User: The target is a DUF2188 domain-containing protein from Actinomycetes.

Target sequence: MSQPPVETYYENGKWKDKVEGKERAFKTFETKAEAQAAGRERAKELETEHIIKNMDGKISEKKSYGNDPRPPKGSRG

Starting antibody Fv, numbered sequentially along each chain: VH: EVQLLESGGGLVQPGGSLRLSCAASGFTFSDYNMNWVRQAPGKGLEWVSSISRLRGSTYYADSVKGRFTISRDNSKNTLYLQMNSLRAEDTAVYYCAGGSLPKGMDVWGQGTTVTVSS VL: DIQMTQSPSSLSASVGDRVTITCRSSQRIYNDLNWYQQKPGKAPKLLIFVASKLHSGVPSRFRGSGSETDFTLTISGLQPEDSATYYCQQYESKLYTFGGGTKVEIK

Predicted starting complex, target first:
């Protein structure tokens, strides 16, 4: 099993980062760009996915930093 | 004093093997992501391989994948590069380098020279 | 792989000049870019990380800027000790890549 993803999301007027499954954000920012950068850094450190959500909670971007960061030609693996 | 010291370079024939070592001191080695970066004579820097601090995940440049194996022994504060099936284009100074995000590779050794020649 | 195209390959300038080195990535790397300085016979030194943050001990005449695909290293008030080769390096991917380098010489 892989590590839980890192989530960048909007809540209560702020952009936040958390590890999926944790209740509390580990970092809070004024802008999406700052939160996204911090979340990307954390996802790289944890070698997991980075999930970025819009203000409405829908996933806008998802990037993997743990396994194969680019798919092999002709297969998944 | 923070130090990385590479060793194990030398002259080897094409198809041969070498094992590079990098001894770390003056910092907590297990907290660092570690890298090998090489530089052919008169050329630029080329990243070769990385090994992560957290899970020991390994990553390789396409040019070396399948021929080189990076490893670390945290109990000995040592990084390794096993180089097999060596080719002339592997001739370079090999640097050991480390860092932790968000910083790049902020600790470097002075390099060890690998020459692959008939 | 993410290709890093660095220009110029070399330049010559006088003490006190403002010099600009560019680095372009083949795909979006956000701000996941480092700059290194390498003097002849020495290991590289980290200058700038996260595109724009100076590493400890780096003089303020060095400035990194840019994001996404286009990045710039600027040296304002070139000094003799700045004669070196400069490399950009992306770390957006776990498969790191360096630019080709820019050799800066003092006239």
């Amino acid at each position: 099993m892989s590590q839980p993803p890192v989530e960048t999301y909007y809540e209560n007027g702020k952009w936040k980062d958390k590890v999926e499954g944790k209740e509390r954000a580990f970092k809070t920012f004024e802008t999406k760009a700052e939160a996204q950068a911090a979340g990307r850094e954390r996802a790289k450190e944890l070698e997991t996915e980075h999930i970025i959500k819009n203000m409405d909670g829908k996933i806008s971007e998802k990037k993997s930093y743990g396994n194969d960061p680019r798919p092999p030609k002709g297969s998944r693996g | 004093e923070v130090q990385l010291l590479e060793s194990g370079g030398g002259l080897v024939q094409p198809g041969g093997s070498l094992r590079l070592s990098c001894a770390a001191s003056g910092f907590t080695f297990s907290d660092y992501n570690m890298n090998w970066v090489r530089q052919a004579p008169g050329k630029g820097l080329e990243w070769v391989s990385s090994i992560s601090r957290l899970r020991g995940s390994t990553y390789y440049a396409d040019s070396v994948k399948g021929r080189f194996t990076i490893s670390r022994d945290n109990s000995k504060n040592t990084l390794y590069l096993q180089m097999n099936s060596l080719r002339a284009e592997d001739t370079a100074v090999y640097y050991c380098a480390g860092g932790s995000l968000p910083k790049g590779m902020d600790v470097w050794g002075q390099g060890t020279t690998v020459t692959v020649s008939s | 792989d993410i290709q890093m195209t660095q220009s110029p390959s070399s330049l010559s300038a006088s003490v006190g000049d403002r010099v600009t080195i560019t680095c372009r990535s083949s795909q979006r790397i956000y701000n996941d870019l480092n700059w290194y300085q390498q003097k002849p016979g020495k290991a590289p030194k980290l200058l700038i990380f996260v595109a724009s943050k100076l590493h400890s001990g780096v003089p303020s005449r060095f400035r990194g800027s840019g994001s996404e695909t286009d990045f710039t290293l600027t040296i304002s008030g070139l000094q003799p000790e700045d004669s070196a080769t400069y490399y950009c390096q992306q770390y957006e991917s776990k498969l790191y890549t360096f630019g080709g380098g820019t050799k800066v010489e003092i006239k």

Advisor: All structures and binding effects discussed here are computed predictions rather than measurements.

User: What happens on mutating heavy serine 57 to valine and light aspartate 32 to glutamate?

Advisor: The predicted effect is strongly negative. Heavy Ser57 in CDR-H2 hydrogen-bonds to target Glu47, while light Asp32 in CDR-L1 forms salt bridges with target Arg40 and Lys44. Valine lacks the hydroxyl and glutamate moves the charge outward, but this design has no reliable pose to show which matters. The start remains the parent sequence.

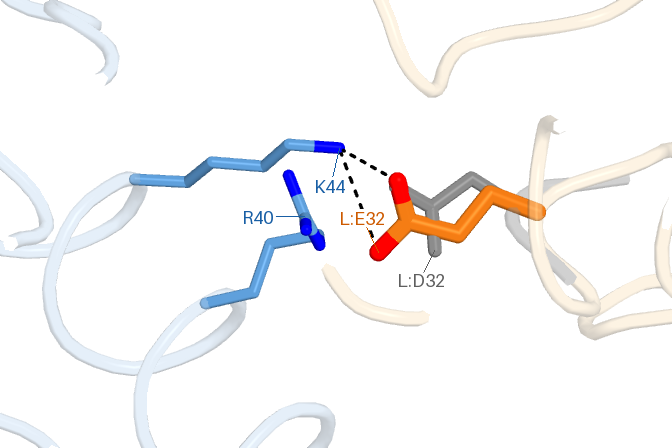
Light aspartate 32 to glutamate, with the old side chain gray, the new one orange, and target Arg40 and Lys44 blue. Here and below, any dashes link polar atoms that lie close in one sampled model; the discussion ignores those that don't recur across predictions.

User: What about heavy serine 52 to tyrosine?

Advisor: This is computed to be highly favorable and becomes the parent sequence. The CDR-H2 serine's hydrogen bond to target Glu47 gives way to tyrosine packing against target Lys44 and Glu45. Heavy Asn33 also engages Glu45, although light Asp32 loses its bridge to Lys44. The broad ring probably covers this helical surface better.

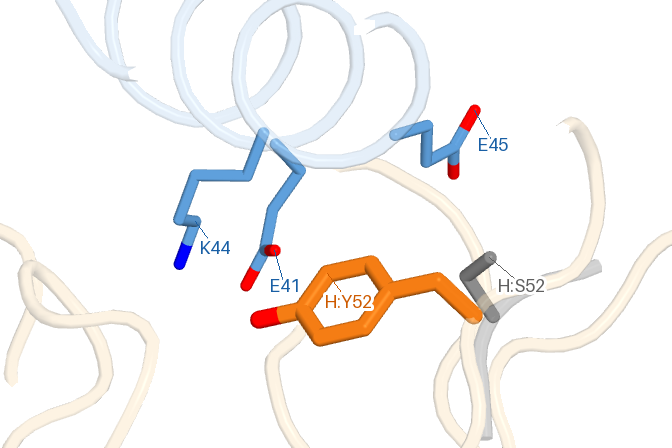
Heavy serine 52 to tyrosine near target Glu41, Lys44 and Glu45, with the old binder overlaid on the new pose.

User: And heavy proline 102 to arginine?

Advisor: It is far inferior by the score. In the parent sequence, this CDR-H3 proline lies against target Phe29, Glu34, Ala37 and Ala38. Arginine keeps that packing and adds a salt bridge to Glu34, but heavy Arg55, heavy Leu101 and light Glu92 lose contacts. This largely nonpolar patch may prefer a compact, rigid ring.

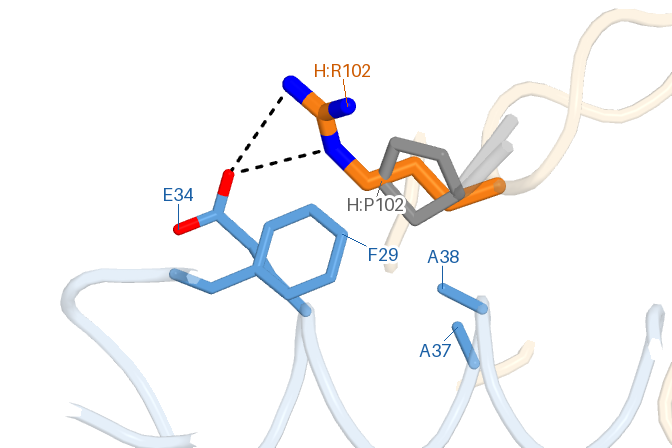
Heavy proline 102 to arginine beside target Phe29, Glu34, Ala37 and Ala38.

User: How does light valine 50 to asparagine fare?

Advisor: The predicted effect is negative. Both residues pack against target Ala33 and Glu34 from CDR-L2, and asparagine adds hydrogen bonds to their backbone. However, the binder shifts, and heavy Asn33 and Arg53 lose contacts with target Glu45. The new bonds apparently do not compensate.

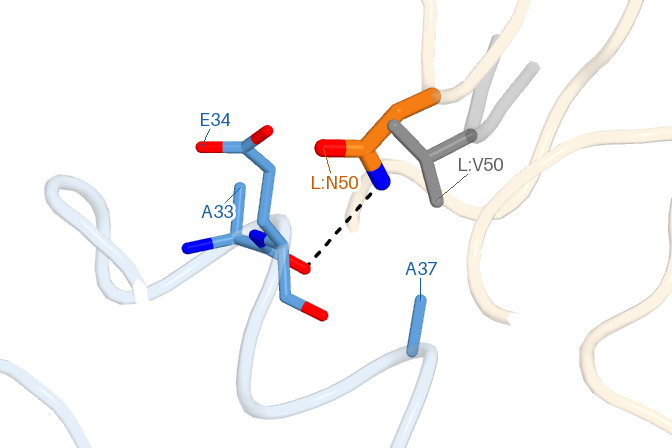
Light valine 50 to asparagine near target Ala33, Glu34 and Ala37.

User: Suppose we mutate heavy tyrosine 52 to serine and light tyrosine 30 to aspartate?

Advisor: That is computed to be very unfavorable, and no dependable pose emerges. One mutation undoes the earlier gain. The other removes a CDR-L1 ring that packs against target Arg40 and Glu61 and hydrogen-bonds to the latter. Aspartate might repel Glu61, but its share of the loss is unknown.

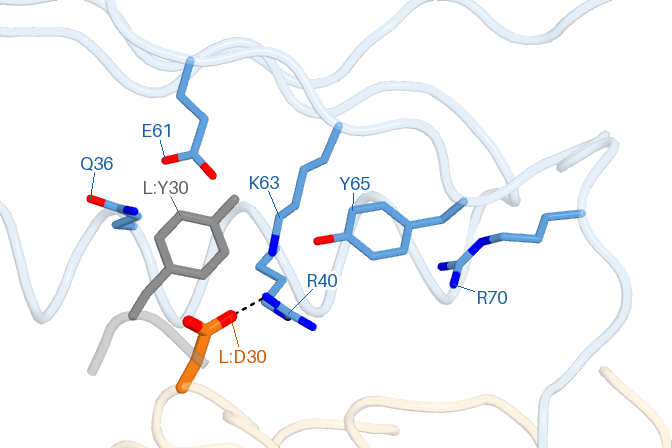
Light tyrosine 30 to aspartate, with target residues including Arg40, Glu61 and Lys63.

User: What about heavy tyrosine 52 to arginine with heavy proline 102 to methionine?

Advisor: By the score, this design is much inferior. The pose moves, and arginine only grazes target Lys44, where tyrosine packed well. Methionine contacts target Glu41 instead of proline's patch around Phe29. Replacing rings with flexible chains may loosen the fit, though neither mutation is isolated.

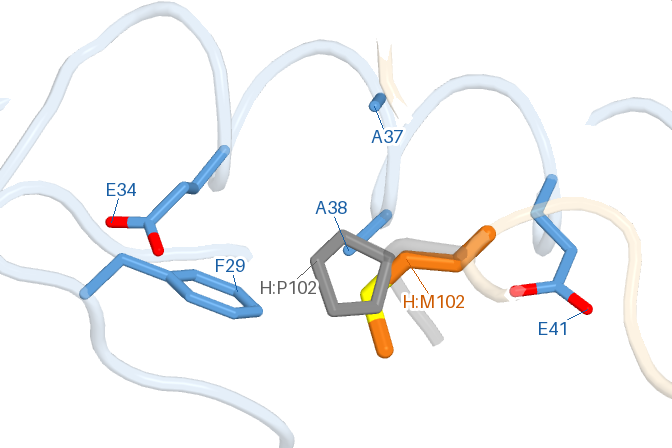
Heavy proline 102 to methionine near target Phe29, Ala37 and Glu41.

User: And light aspartate 32 to glutamate alone?

Advisor: The predicted effect is sharply negative. Glutamate preserves the packing against target Ala37 and Arg40 and the bridge to Arg40, but brings its charge near target Glu41. Light Lys53 also loses its bridge to target Glu34. The shorter acid seems to reach Arg40 with less repulsion.

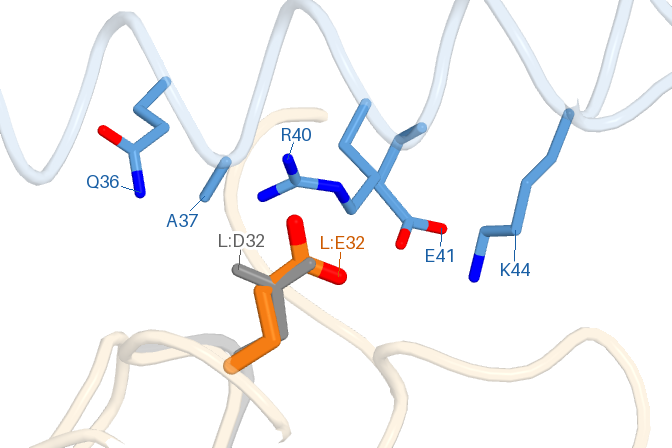
Light aspartate 32 to glutamate beside target Ala37, Arg40 and Glu41.

User: What does heavy arginine 53 to tryptophan do?

Advisor: It is computed to be strongly unfavorable. This CDR-H2 arginine packs and forms a salt bridge with target Glu45, despite lying near the like-charged target Arg42. Tryptophan makes little contact with either, and the binder repositions, separating heavy Asn33 from Glu45. The bridge probably outweighs the repulsion.

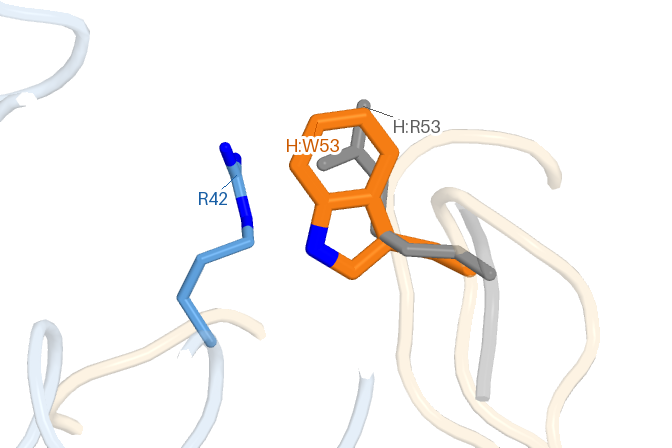
Heavy arginine 53 to tryptophan near target Arg42, with the old binder overlaid on the new pose.

User: How about light asparagine 31 to glutamine with light tyrosine 91 to arginine?

Advisor: The pair is superior by the score, making this the parent sequence. In CDR-L1, glutamine keeps asparagine's packing against target Ala33 but loses its hydrogen bond to target Gln36. In CDR-L3, arginine trades tyrosine's packing against target Glu41 for a salt bridge, retaining the backbone hydrogen bond to target Lys44. Light Tyr96 also engages Glu41 and Lys44. Charge pairing could explain the gain, but neither mutation is tested alone.

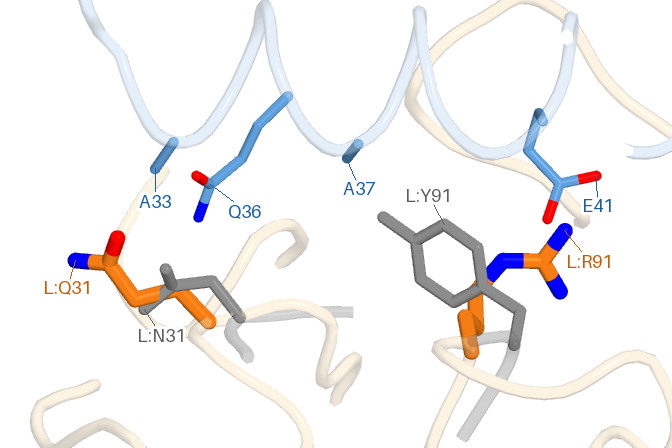
Light tyrosine 91 to arginine and asparagine 31 to glutamine, near target Ala33, Gln36 and Glu41.

User: What about heavy proline 102 to alanine with light glutamate 92 to aspartate?

Advisor: A large negative effect is predicted. Alanine retains only target Phe29 from proline's patch. In CDR-L3, aspartate keeps the bridge to target Lys63 and adds one to target Arg40, but loses a side-chain hydrogen bond to target Tyr65 and a backbone one to target Lys44. Either shortening could be responsible.

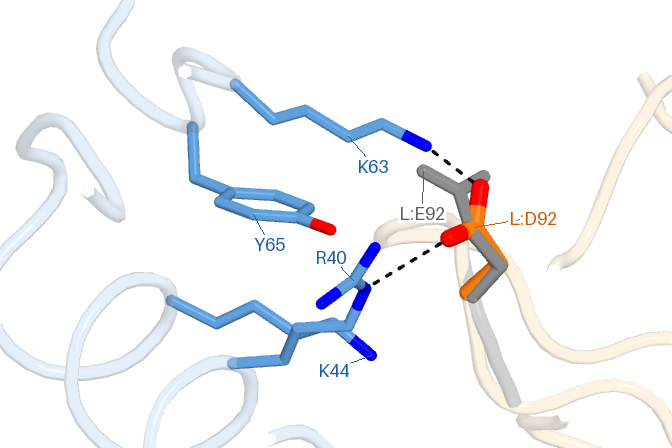
Light glutamate 92 to aspartate among target Arg40, Lys44, Lys63 and Tyr65.

User: And light valine 50 to histidine with light serine 93 to valine?

Advisor: This design is far inferior by the score. Histidine leaves target Ala33 and Glu34 and just brushes Ala37. In CDR-L3, serine's backbone hydrogen bond to target Lys44 disappears, and valine finds no lasting contact. The pose changes too, so the blame cannot be divided.

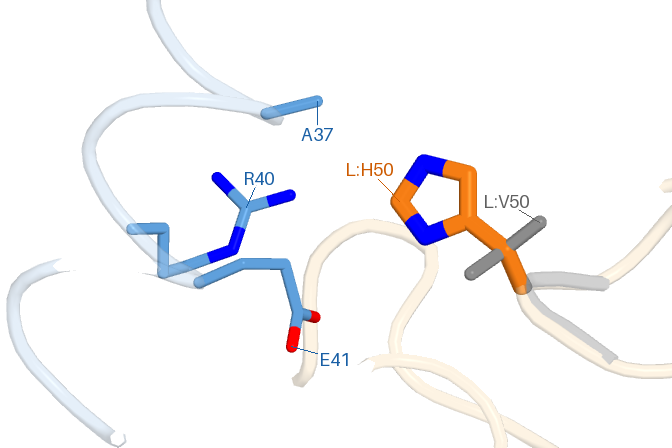
Light valine 50 to histidine near target Ala37, Arg40 and Glu41, with the old binder overlaid on the new pose.

User: What if we mutate heavy leucine 101 to valine and heavy proline 102 to valine?

Advisor: The combination is computed to be unfavorable. Heavy Val101 keeps leucine's contacts with target Ala38 and Glu41. Heavy Val102 holds target Phe29 and Glu34 but misses Ala37 and Ala38, suggesting that shape matters here as well as hydrophobicity.

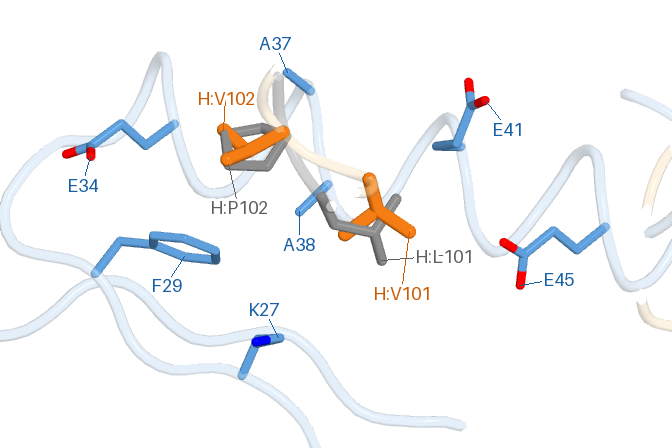
Heavy leucine 101 to valine and proline 102 to valine, near target Phe29, Glu34, Ala38 and Glu41.

User: How does light lysine 53 to arginine compare?

Advisor: The predicted effect is about neutral, so the parent sequence stays. Either side chain packs against target Glu34 from CDR-L2 and supplies the positive charge for a salt bridge.

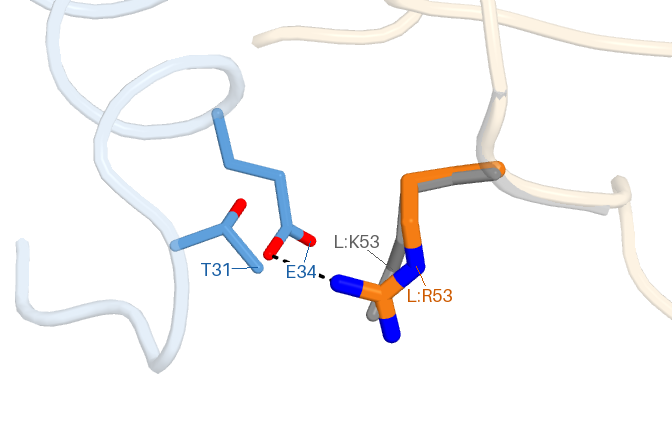
Light lysine 53 to arginine near target Thr31 and Glu34.

User: And heavy leucine 101 to glycine?

Advisor: It is inferior by the score. Glycine scarcely reaches target Ala38 and Glu41, which leucine covered, and light Tyr96 stops packing against Glu41. Despite new contacts elsewhere, removing the side chain probably leaves a gap and loosens CDR-H3.

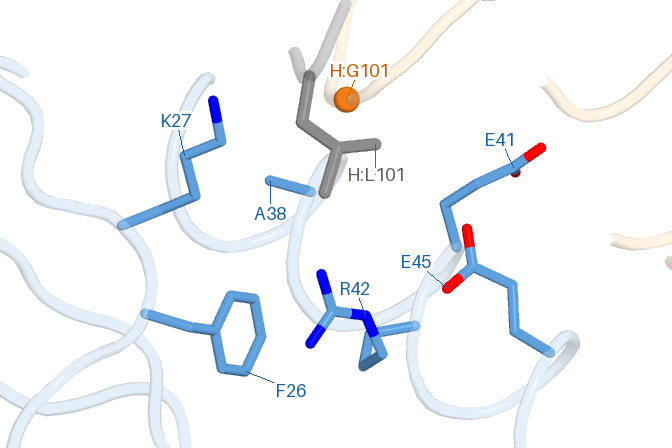
Heavy leucine 101 to glycine, with target residues including Ala38 and Glu41.

User: What about light lysine 94 to arginine?

Advisor: The computed result is essentially unchanged, and the parent sequence is kept. Both CDR-L3 residues pack against target Lys44 and Tyr65 and hydrogen-bond to the Tyr65 backbone, so either long, basic side chain seems to fit.

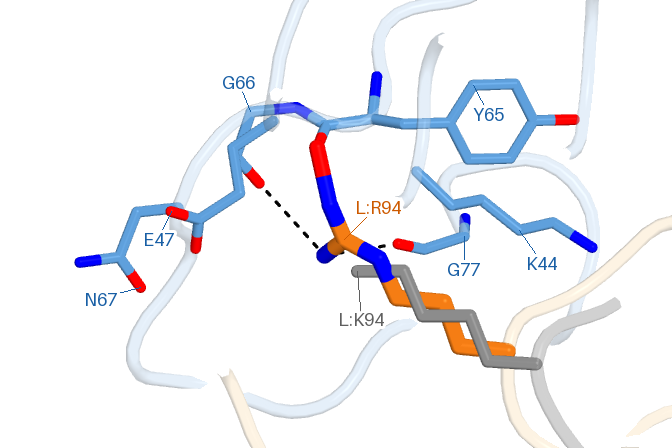
Light lysine 94 to arginine near target Lys44 and Tyr65.

User: Which design is best overall, and what does this target want?

Advisor: The best carries heavy serine 52 to tyrosine, light asparagine 31 to glutamine and light tyrosine 91 to arginine. It is far superior to the start by the score, with a confidently predicted interface.

Final sequence: VH: EVQLLESGGGLVQPGGSLRLSCAASGFTFSDYNMNWVRQAPGKGLEWVSSIYRLRGSTYYADSVKGRFTISRDNSKNTLYLQMNSLRAEDTAVYYCAGGSLPKGMDVWGQGTTVTVSS VL: DIQMTQSPSSLSASVGDRVTITCRSSQRIYQDLNWYQQKPGKAPKLLIFVASKLHSGVPSRFRGSGSETDFTLTISGLQPEDSATYYCQQRESKLYTFGGGTKVEIK

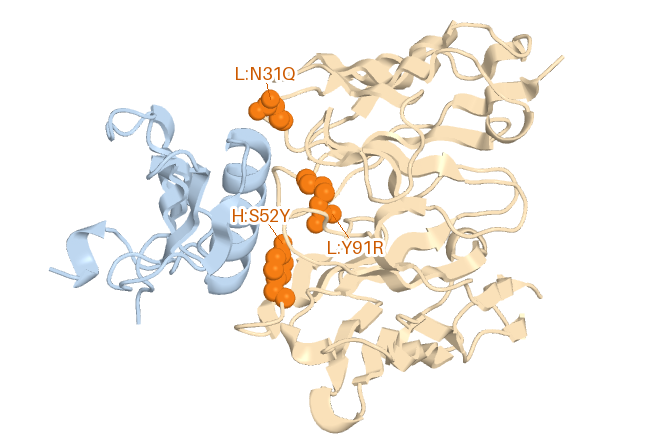
The final complex, with the target pale blue, the binder pale orange and the mutated side chains as orange spheres.

The predictions favor close packing along the target's helix: heavy Tyr52 against Lys44 and Glu45, heavy Leu101 against Ala38 and Glu41, heavy Pro102 on the patch around Phe29, and a small nonpolar light Val50 against Ala33 and Glu34.

They also favor well-placed opposite charges: heavy Arg53 for target Glu45, the short light Asp32 for target Arg40, and lysine or arginine at light 53 for target Glu34. Light 94 accepts either base too. Light Arg91 facing target Glu41, and light Tyr30 and Glu92 facing target Glu61, Lys63 and Tyr65, look useful, though the evidence comes from paired mutations.

The predictions argue against lengthening the acid at light 32, putting tryptophan at heavy 53, stripping heavy 101 of its side chain, or trading the fit of heavy Pro102 or light Val50 for an extra polar bond.